Sequence variation in a minibinder against a Myxococcus MEKHLA domain-containing protein

The target is a MEKHLA domain-containing protein from Myxococcus, represented by this sequence: MLPLLEVLDASYQRMRRRPLGAGACPSSLEQAPLGERLEWLHTQAPFMLLAQDTQADPVYFYSNATASERFGYSAEEFLVTPARFSAPPEGREERAELIERTYALGFTVGYSGVRVTKTGRLFRIHDVELWVVHDATGILIGLGALVWTAPL

The starting minibinder has this sequence: LRPPSASTVALAQYHIKRYLHWLREYKRLKRAGGRATPEEVARAEHYKDKAGRALEAFPARRAQFDFSPTLRVFRRQKRAI

Predicted starting complex, target first:
């Protein structure tokens, strides 16, 4: 989990020129050792963090605790659930277009939309940030997402 | 060949976990006989095969790394299912 989150953070910093979670995490963590900020992102951040792979019909290869709480999926369930199922059927084309635009531009910000839990309950997402993720060797591994949530 | 980085190992383990999950589901559904629909069996087989192709392609895309220890653990886990 933390090795992949470290890659998400490194890619985020290359694209956005600031640490992942900056502005939302306690200021003491922004100046703390990397491991403390990553642990906060994984276990305590008030936003969801997710990353999907590059395969056809992608699956999430990373999820933080808030993503599990908001969607109702365990980390194991995320690994075996198509990422497109996070959106209701009527929203999946819009989601696909957003992903396509992010791959073309490198990152996108400010998206708002609707997502659906494991049990079918709708909730709102907002101020979404997406970025293209490469591993340390420069291989494209997917697309990261930082997602704020609210009730519908 | 070099040892793979922690993130490279984690990505390999991601593909392994998905493959083992769907292999286990596929075998469970086959054992269920008529209680499982053909659609359920086909779905599990599809995702098993998809994860398998991703795992098979993984070392070629990262050819500079020795994945033998990771693959040995995987083969033991596969046999246990």

All structures and effects on binding described here are computed, not measured.

The first mutant is R18L/A54K/R62M. In the starting binder, Arg18 lies against target Val59 and Leu79 and hydrogen-bonds to the Leu79 backbone, Ala54 grazes target Gln55, and Arg62 forms a salt bridge with target Asp135 while touching Ile139. Predicted affinity decreases sharply. No reliable bound structure emerges, so the loss of the arginines' polar contacts is only a plausible cause. The starting design remains the incumbent, the best design so far.

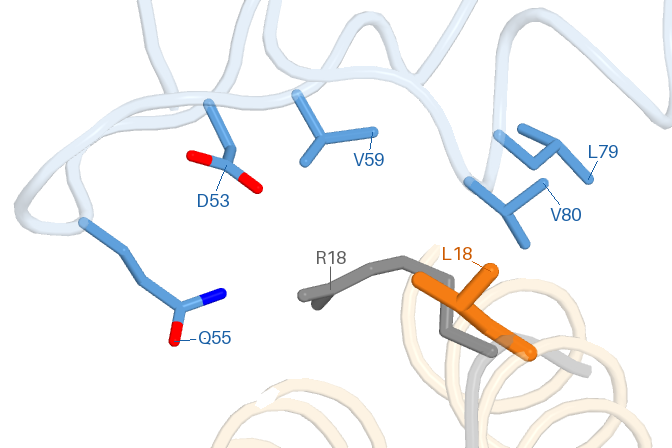
R18L is overlaid on the earlier design's pose, with the old side chain in gray, the new one in orange, and target Asp53, Gln55, Val59, Leu79 and Val80 in blue. Here and below, any dashes link polar atoms that lie close in one sampled model; a bond that most other predictions lack is treated as absent in the text.

A6E/L11F/Q64M alters binder Ala6, which rests on target Pro3, Leu11, which meets target Leu4 and Ile141, and Gln64, which brushes target Thr137. Computed binding goes down steeply. The binder cannot be placed with confidence. Added charge and bulk may suit this nonpolar patch poorly, but the mutations cannot be judged separately.

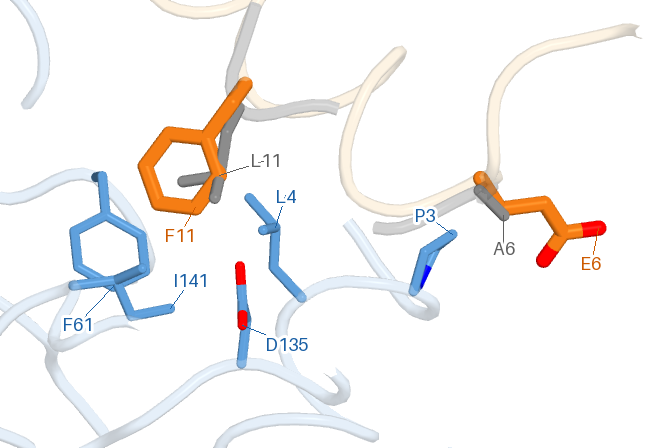
L11F and A6E are shown with target Pro3, Leu4, Phe61, Asp135 and Ile141.

H21S shortens a residue in the binder's first helix that sits against target Val80. It is predicted to weaken binding greatly. Ser21 scarcely reaches Val80, binder Tyr14 loses its hold on target Tyr60 and the Val59 backbone, and binder Lys17 leaves target Leu79. The histidine ring probably helps to seat this whole stretch of helix.

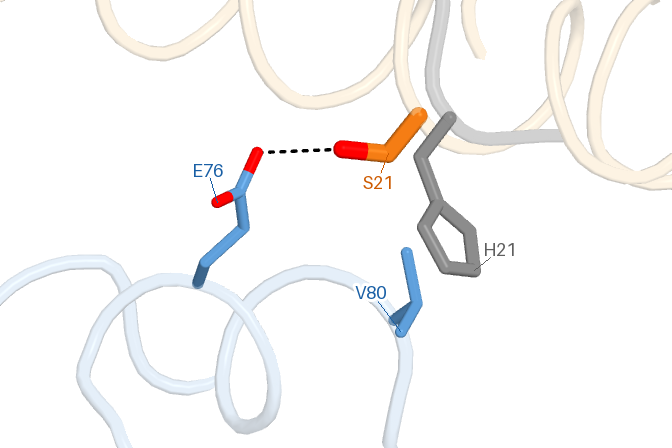
H21S is shown with target Glu76 and Val80.

A10Y/Y14W/H15N falls in the same helix. Binder Ala10 touches target Leu4, and His15 skims target Gln55. Binder Tyr14 lies among target Asp53, Tyr60, Phe61 and Leu79, hydrogen-bonding to Asp53 and the Val59 backbone. The modelled interface deteriorates severely. Tyr10 finds no stable partner and Trp14 rests on Leu4 instead. Binder Arg18 gains a salt bridge to Asp53 and a hydrogen bond to the Tyr60 backbone, while binder Lys50 loses its bond to the target's Ala56 backbone. The larger rings may not fit where their predecessors did.

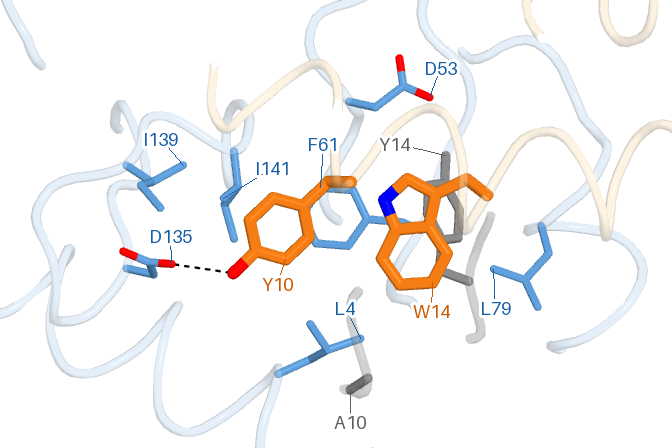
Y14W and A10Y appear with target residues including Leu4, Asp53, Phe61 and Leu79.

H21R replaces the binder histidine beside target Val80 with a long, charged side chain. Predicted affinity decreases by a wide margin. There is no dependable structure to inspect, but a flexible cation is presumably a poor substitute for a compact ring against valine.

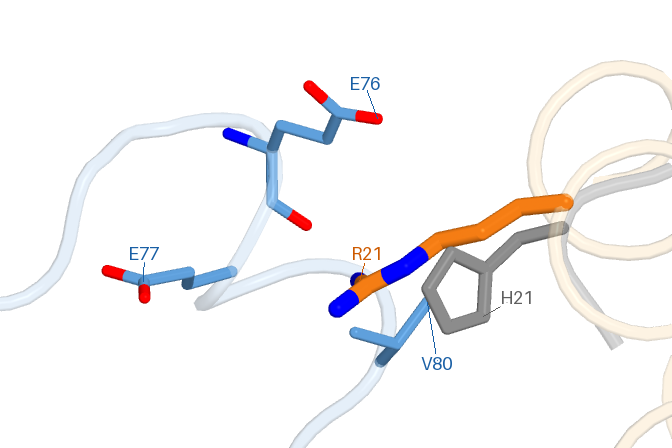
H21R is overlaid on the earlier design's pose beside target Glu76, Glu77 and Val80.

R62Y changes the binder loop residue that pairs with target Asp135 and leans on Ile139. The mutation is predicted to impair binding severely. The binding geometry is uncertain, but tyrosine cannot form a salt bridge, which suggests that the charge pair matters.

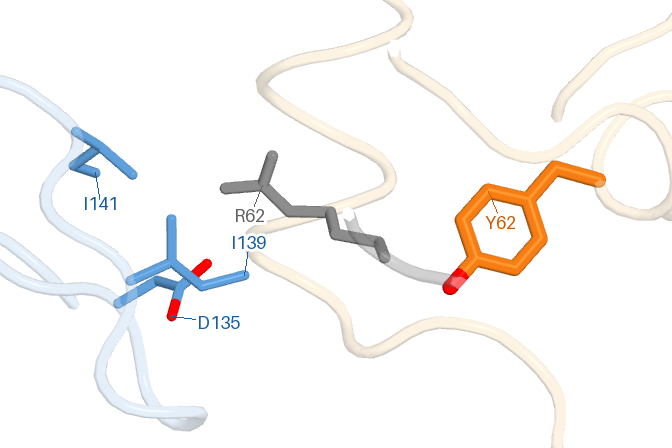
R62Y is overlaid on the earlier design's pose beside target Asp135, Ile139 and Ile141.

Y14S/K17W/R62V replaces the binder tyrosine bonded to target Asp53, the lysine lying on target Leu79 and the arginine paired with target Asp135. Computed binding goes down markedly. Ser14 only grazes target Phe61 and Leu79, Trp17 lies against target Glu76 and Leu79, and Val62 has no lasting contact. Binder Arg18 again engages target Asp53 and the Tyr60 backbone, but binder Lys50 loses its bond to target Ala56, and binder Phe65 leaves target Thr137. Release of the binder loop probably contributes to the result.

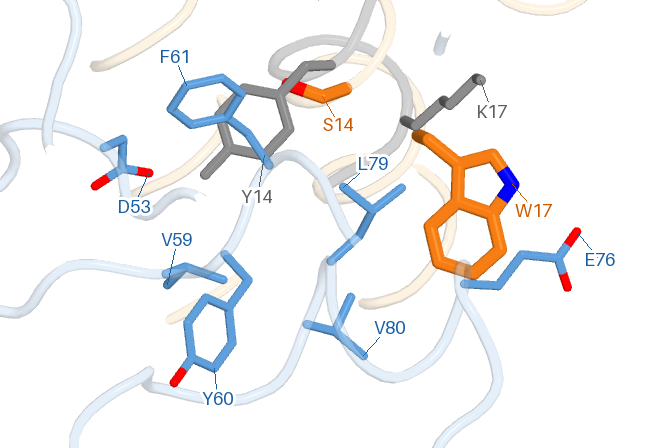
Y14S and K17W appear with target residues including Asp53, Phe61, Glu76 and Leu79.

T37S removes a methyl group from a binder loop residue that has no persistent contact with the target. Predicted affinity increases. Ser37 is equally uninvolved in the interface, so the contacts do not explain the gain. This mutant becomes the incumbent, and T37S is carried forward.

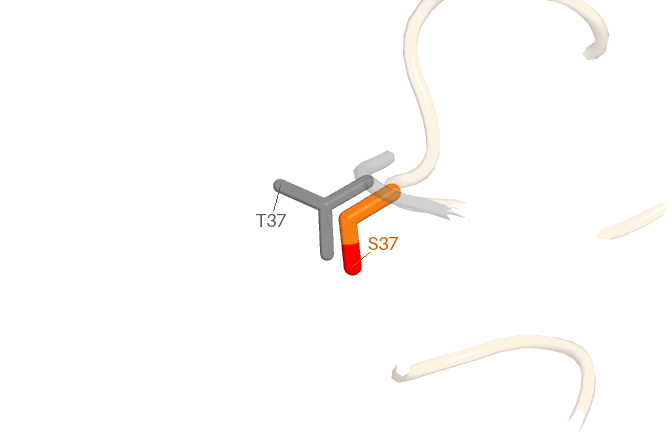
T37S is shown with no target residue near enough to be drawn.

A10Y/H21I/F65Y changes binder residues that touch target Leu4, Val80 and Thr137, respectively. The combination is predicted to weaken binding greatly. Tyr10 covers target Pro3 and Leu4, and Ile21 reaches target Glu76, Leu79 and Val80, whereas Tyr65 hardly meets Thr137. Binder Arg18 gains a hydrogen bond to target Gln55, but binder Leu11 parts from target Phe61, and binder Tyr14 from target Tyr60 and the Val59 backbone. New packing at either side may come at the expense of the middle of the helix.

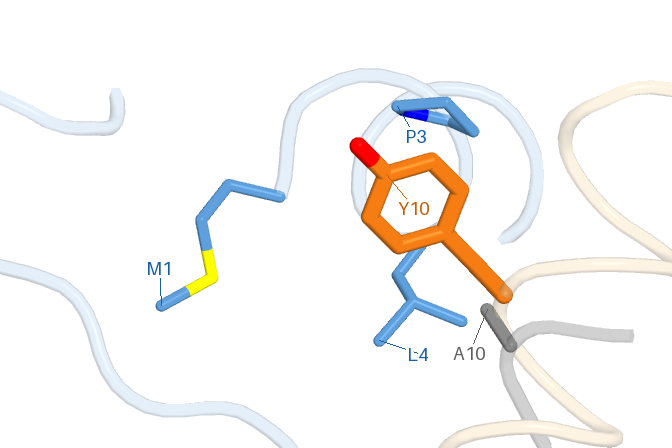
A10Y is shown with target Met1, Pro3 and Leu4.

In S5P/Y14V/R76A, only binder Tyr14 starts with steady contacts, namely its hydrogen bonds and packing among target Asp53, Val59, Tyr60, Phe61 and Leu79. Ser5 lies in a binder loop and Arg76 in the third helix. The modelled interface improves, and all three mutations join T37S in the incumbent. Val14 rests on Phe61, Pro5 brushes target Ala136, and Ala76 stays out of contact. Binder Leu11 picks up target Leu4. Binder Arg18 trades its packing on Leu79 for a salt bridge to Asp53 and a hydrogen bond to the Val59 backbone, while binder Lys50 loses packing on target Gln55 and its bond to Ala56.

Valine may keep a useful nonpolar contact while leaving Asp53 to the arginine. The same salt bridge forms in the unfavorable Trp14 and Ser14 mutants, so it is not sufficient by itself, and no single mutation can be credited here.

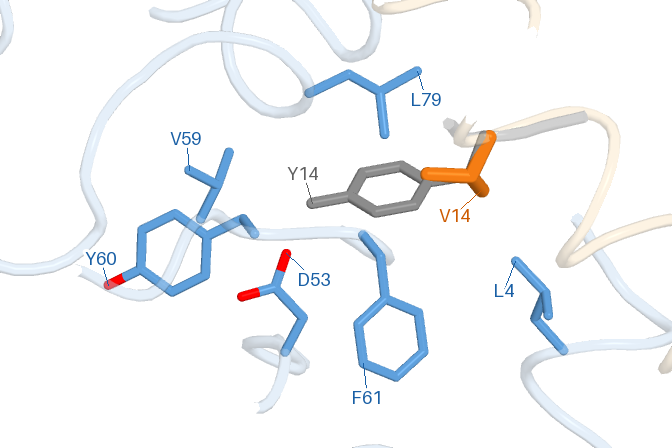
Y14V is shown with target Leu4, Asp53, Val59, Tyr60, Phe61 and Leu79.

Q64P replaces a binder loop glutamine in marginal contact with target Thr137. Computed binding goes down sharply. Pro64 has no stable partner, although binder Lys50 regains its packing on target Gln55. Since so little direct contact is lost, the likelier cause is that proline constrains the loop bearing Arg62 and Phe65.

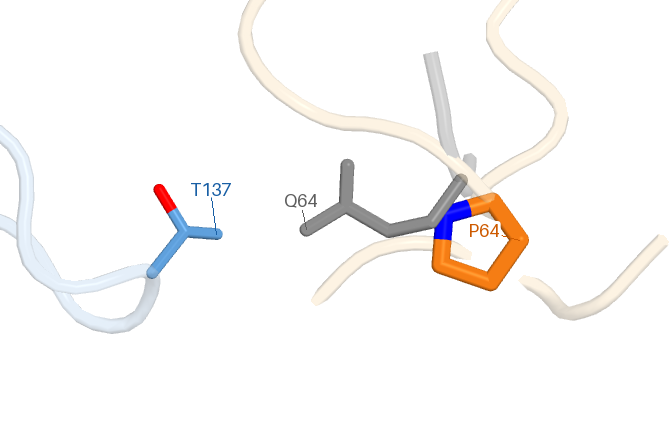
Q64P is shown with target Thr137.

A6L enlarges the binder side chain that rests on target Pro3. Predicted affinity is essentially unchanged, and the incumbent keeps Ala6. Leucine touches the same proline and nothing else, so its extra carbons appear to add little.

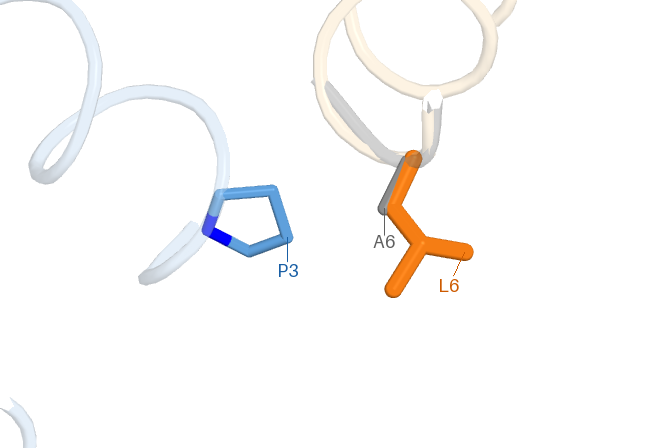
A6L is shown with target Pro3.

P5I/A6E/R61V alters binder Pro5, which skims target Ala136, Ala6, which lies on target Pro3, and Arg61, which reaches target Ile139 from the second helix. The modelled interface deteriorates greatly. Glu6 still meets Pro3, but Ile5 and Val61 make no lasting contact. Three other links disappear: binder Leu11 to target Phe61, binder Arg18 to the target's Val59 backbone, and the salt bridge from binder Arg62 to target Asp135. Such scattered losses suggest a shift in how the binder sits.

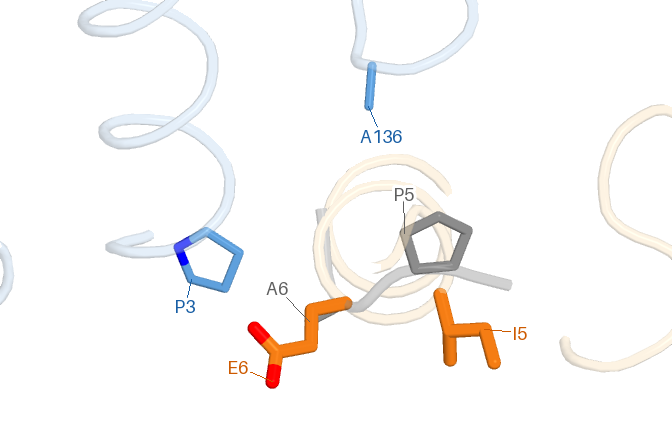
A6E and P5I are shown with target Pro3 and Ala136.

L11F/R61N/R62N replaces binder Leu11, now surrounded by target Leu4, Phe61, Asp135 and Ile141, and the two arginines on target Ile139, of which Arg62 also pairs with Asp135. These mutations are predicted to impair binding. Phe11 keeps all of the leucine's partners except Asp135, whereas neither asparagine holds on to the target. The short, neutral replacements for arginine therefore seem the more probable cause.

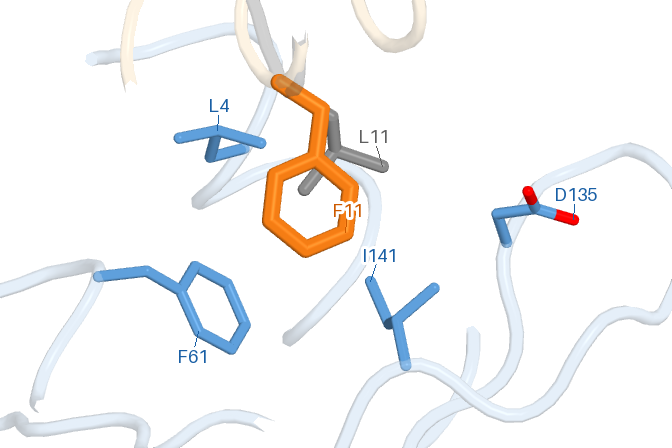
L11F is shown with target Leu4, Phe61, Asp135 and Ile141.

L11K/R62Y/F65Y puts a charge at the same leucine site, removes the arginine paired with target Asp135, and adds a hydroxyl to the ring on target Thr137. Predicted affinity decreases. Lys11 takes over the salt bridge to Asp135 and retains target Ile141, but loses Leu4 and Phe61. Tyr62 hydrogen-bonds to Asp135 and touches target Ile139, Tyr65 disengages, and binder Arg18 loses its bond to the target's Val59 backbone. Relocating the charge pair apparently fails to make up for the lost contacts.

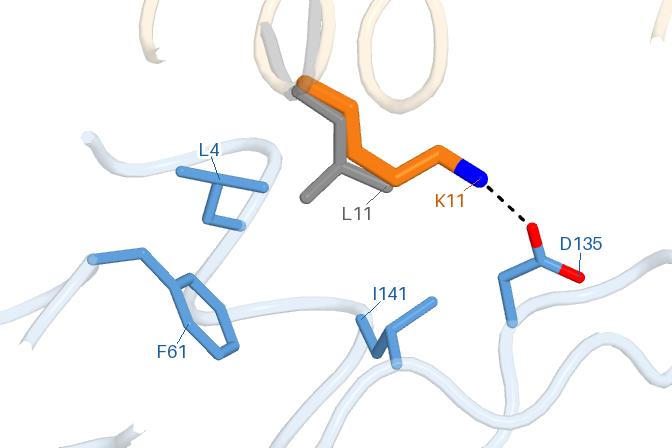
L11K is shown with target Leu4, Phe61, Asp135 and Ile141.

K50E reverses the charge of a residue in the binder's second helix that hydrogen-bonds to target Gln55. Computed binding goes down. Glu50 still touches Gln55, but the hydrogen bond is gone. A carboxylate may also be unwelcome beside a target loop that carries Asp53 and Asp57.

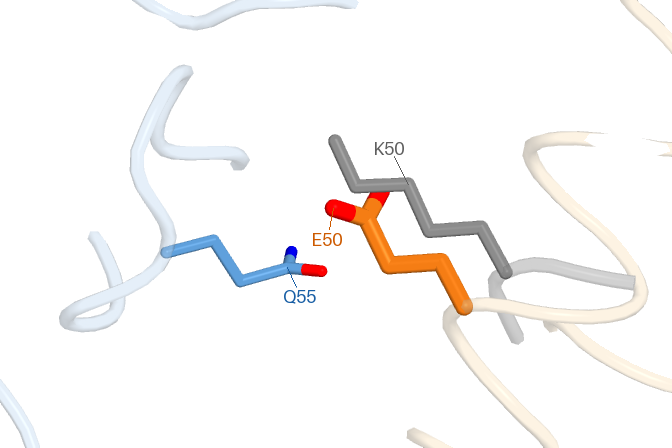
K50E is shown with target Gln55.

The best design overall is S5P/Y14V/T37S/R76A, which has a confidently modelled interface and is predicted to bind far better than the starting design. Its sequence is: LRPPPASTVALAQVHIKRYLHWLREYKRLKRAGGRASPEEVARAEHYKDKAGRALEAFPARRAQFDFSPTLRVFRAQKRAI

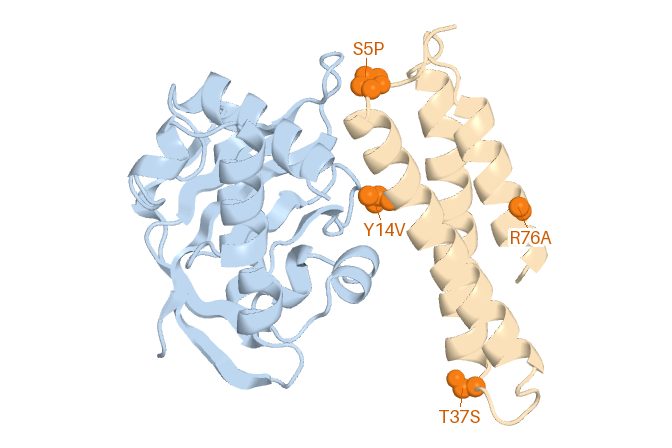
The whole final complex is shown with the target in pale blue, the binder in pale orange, and the side chains that differ from the start as orange spheres.

Against this target, the predictions favor a first helix with modest nonpolar side chains: Ala6 and Ala10 against target Pro3 and Leu4, Leu11 among target Leu4, Phe61 and Ile141, and Val14 on target Phe61. Leucine is tolerated at binder position 6, while the evidence for positions 10, 11 and 14 comes only from combined mutations. Farther along, binder Lys17 lies on target Leu79, and His21 and Trp22 cover target Val80, with histidine strongly preferred to serine or arginine at position 21.

Around this packing, the predictions favor basic binder residues facing the target's acidic loops. Arg18 pairs with target Asp53 and bonds to nearby backbone, Lys50 bonds to target Gln55, and Arg62 pairs with target Asp135, flanked by Arg61 on target Ile139 and Phe65 on target Thr137. Serine is preferred to threonine at binder position 37 for no evident structural reason. The predictions disfavor replacing binder Arg62, placing glutamate at position 50 and putting proline at position 64. Less certainly, they also disfavor glutamate at position 6 and bulky rings at positions 10 and 14.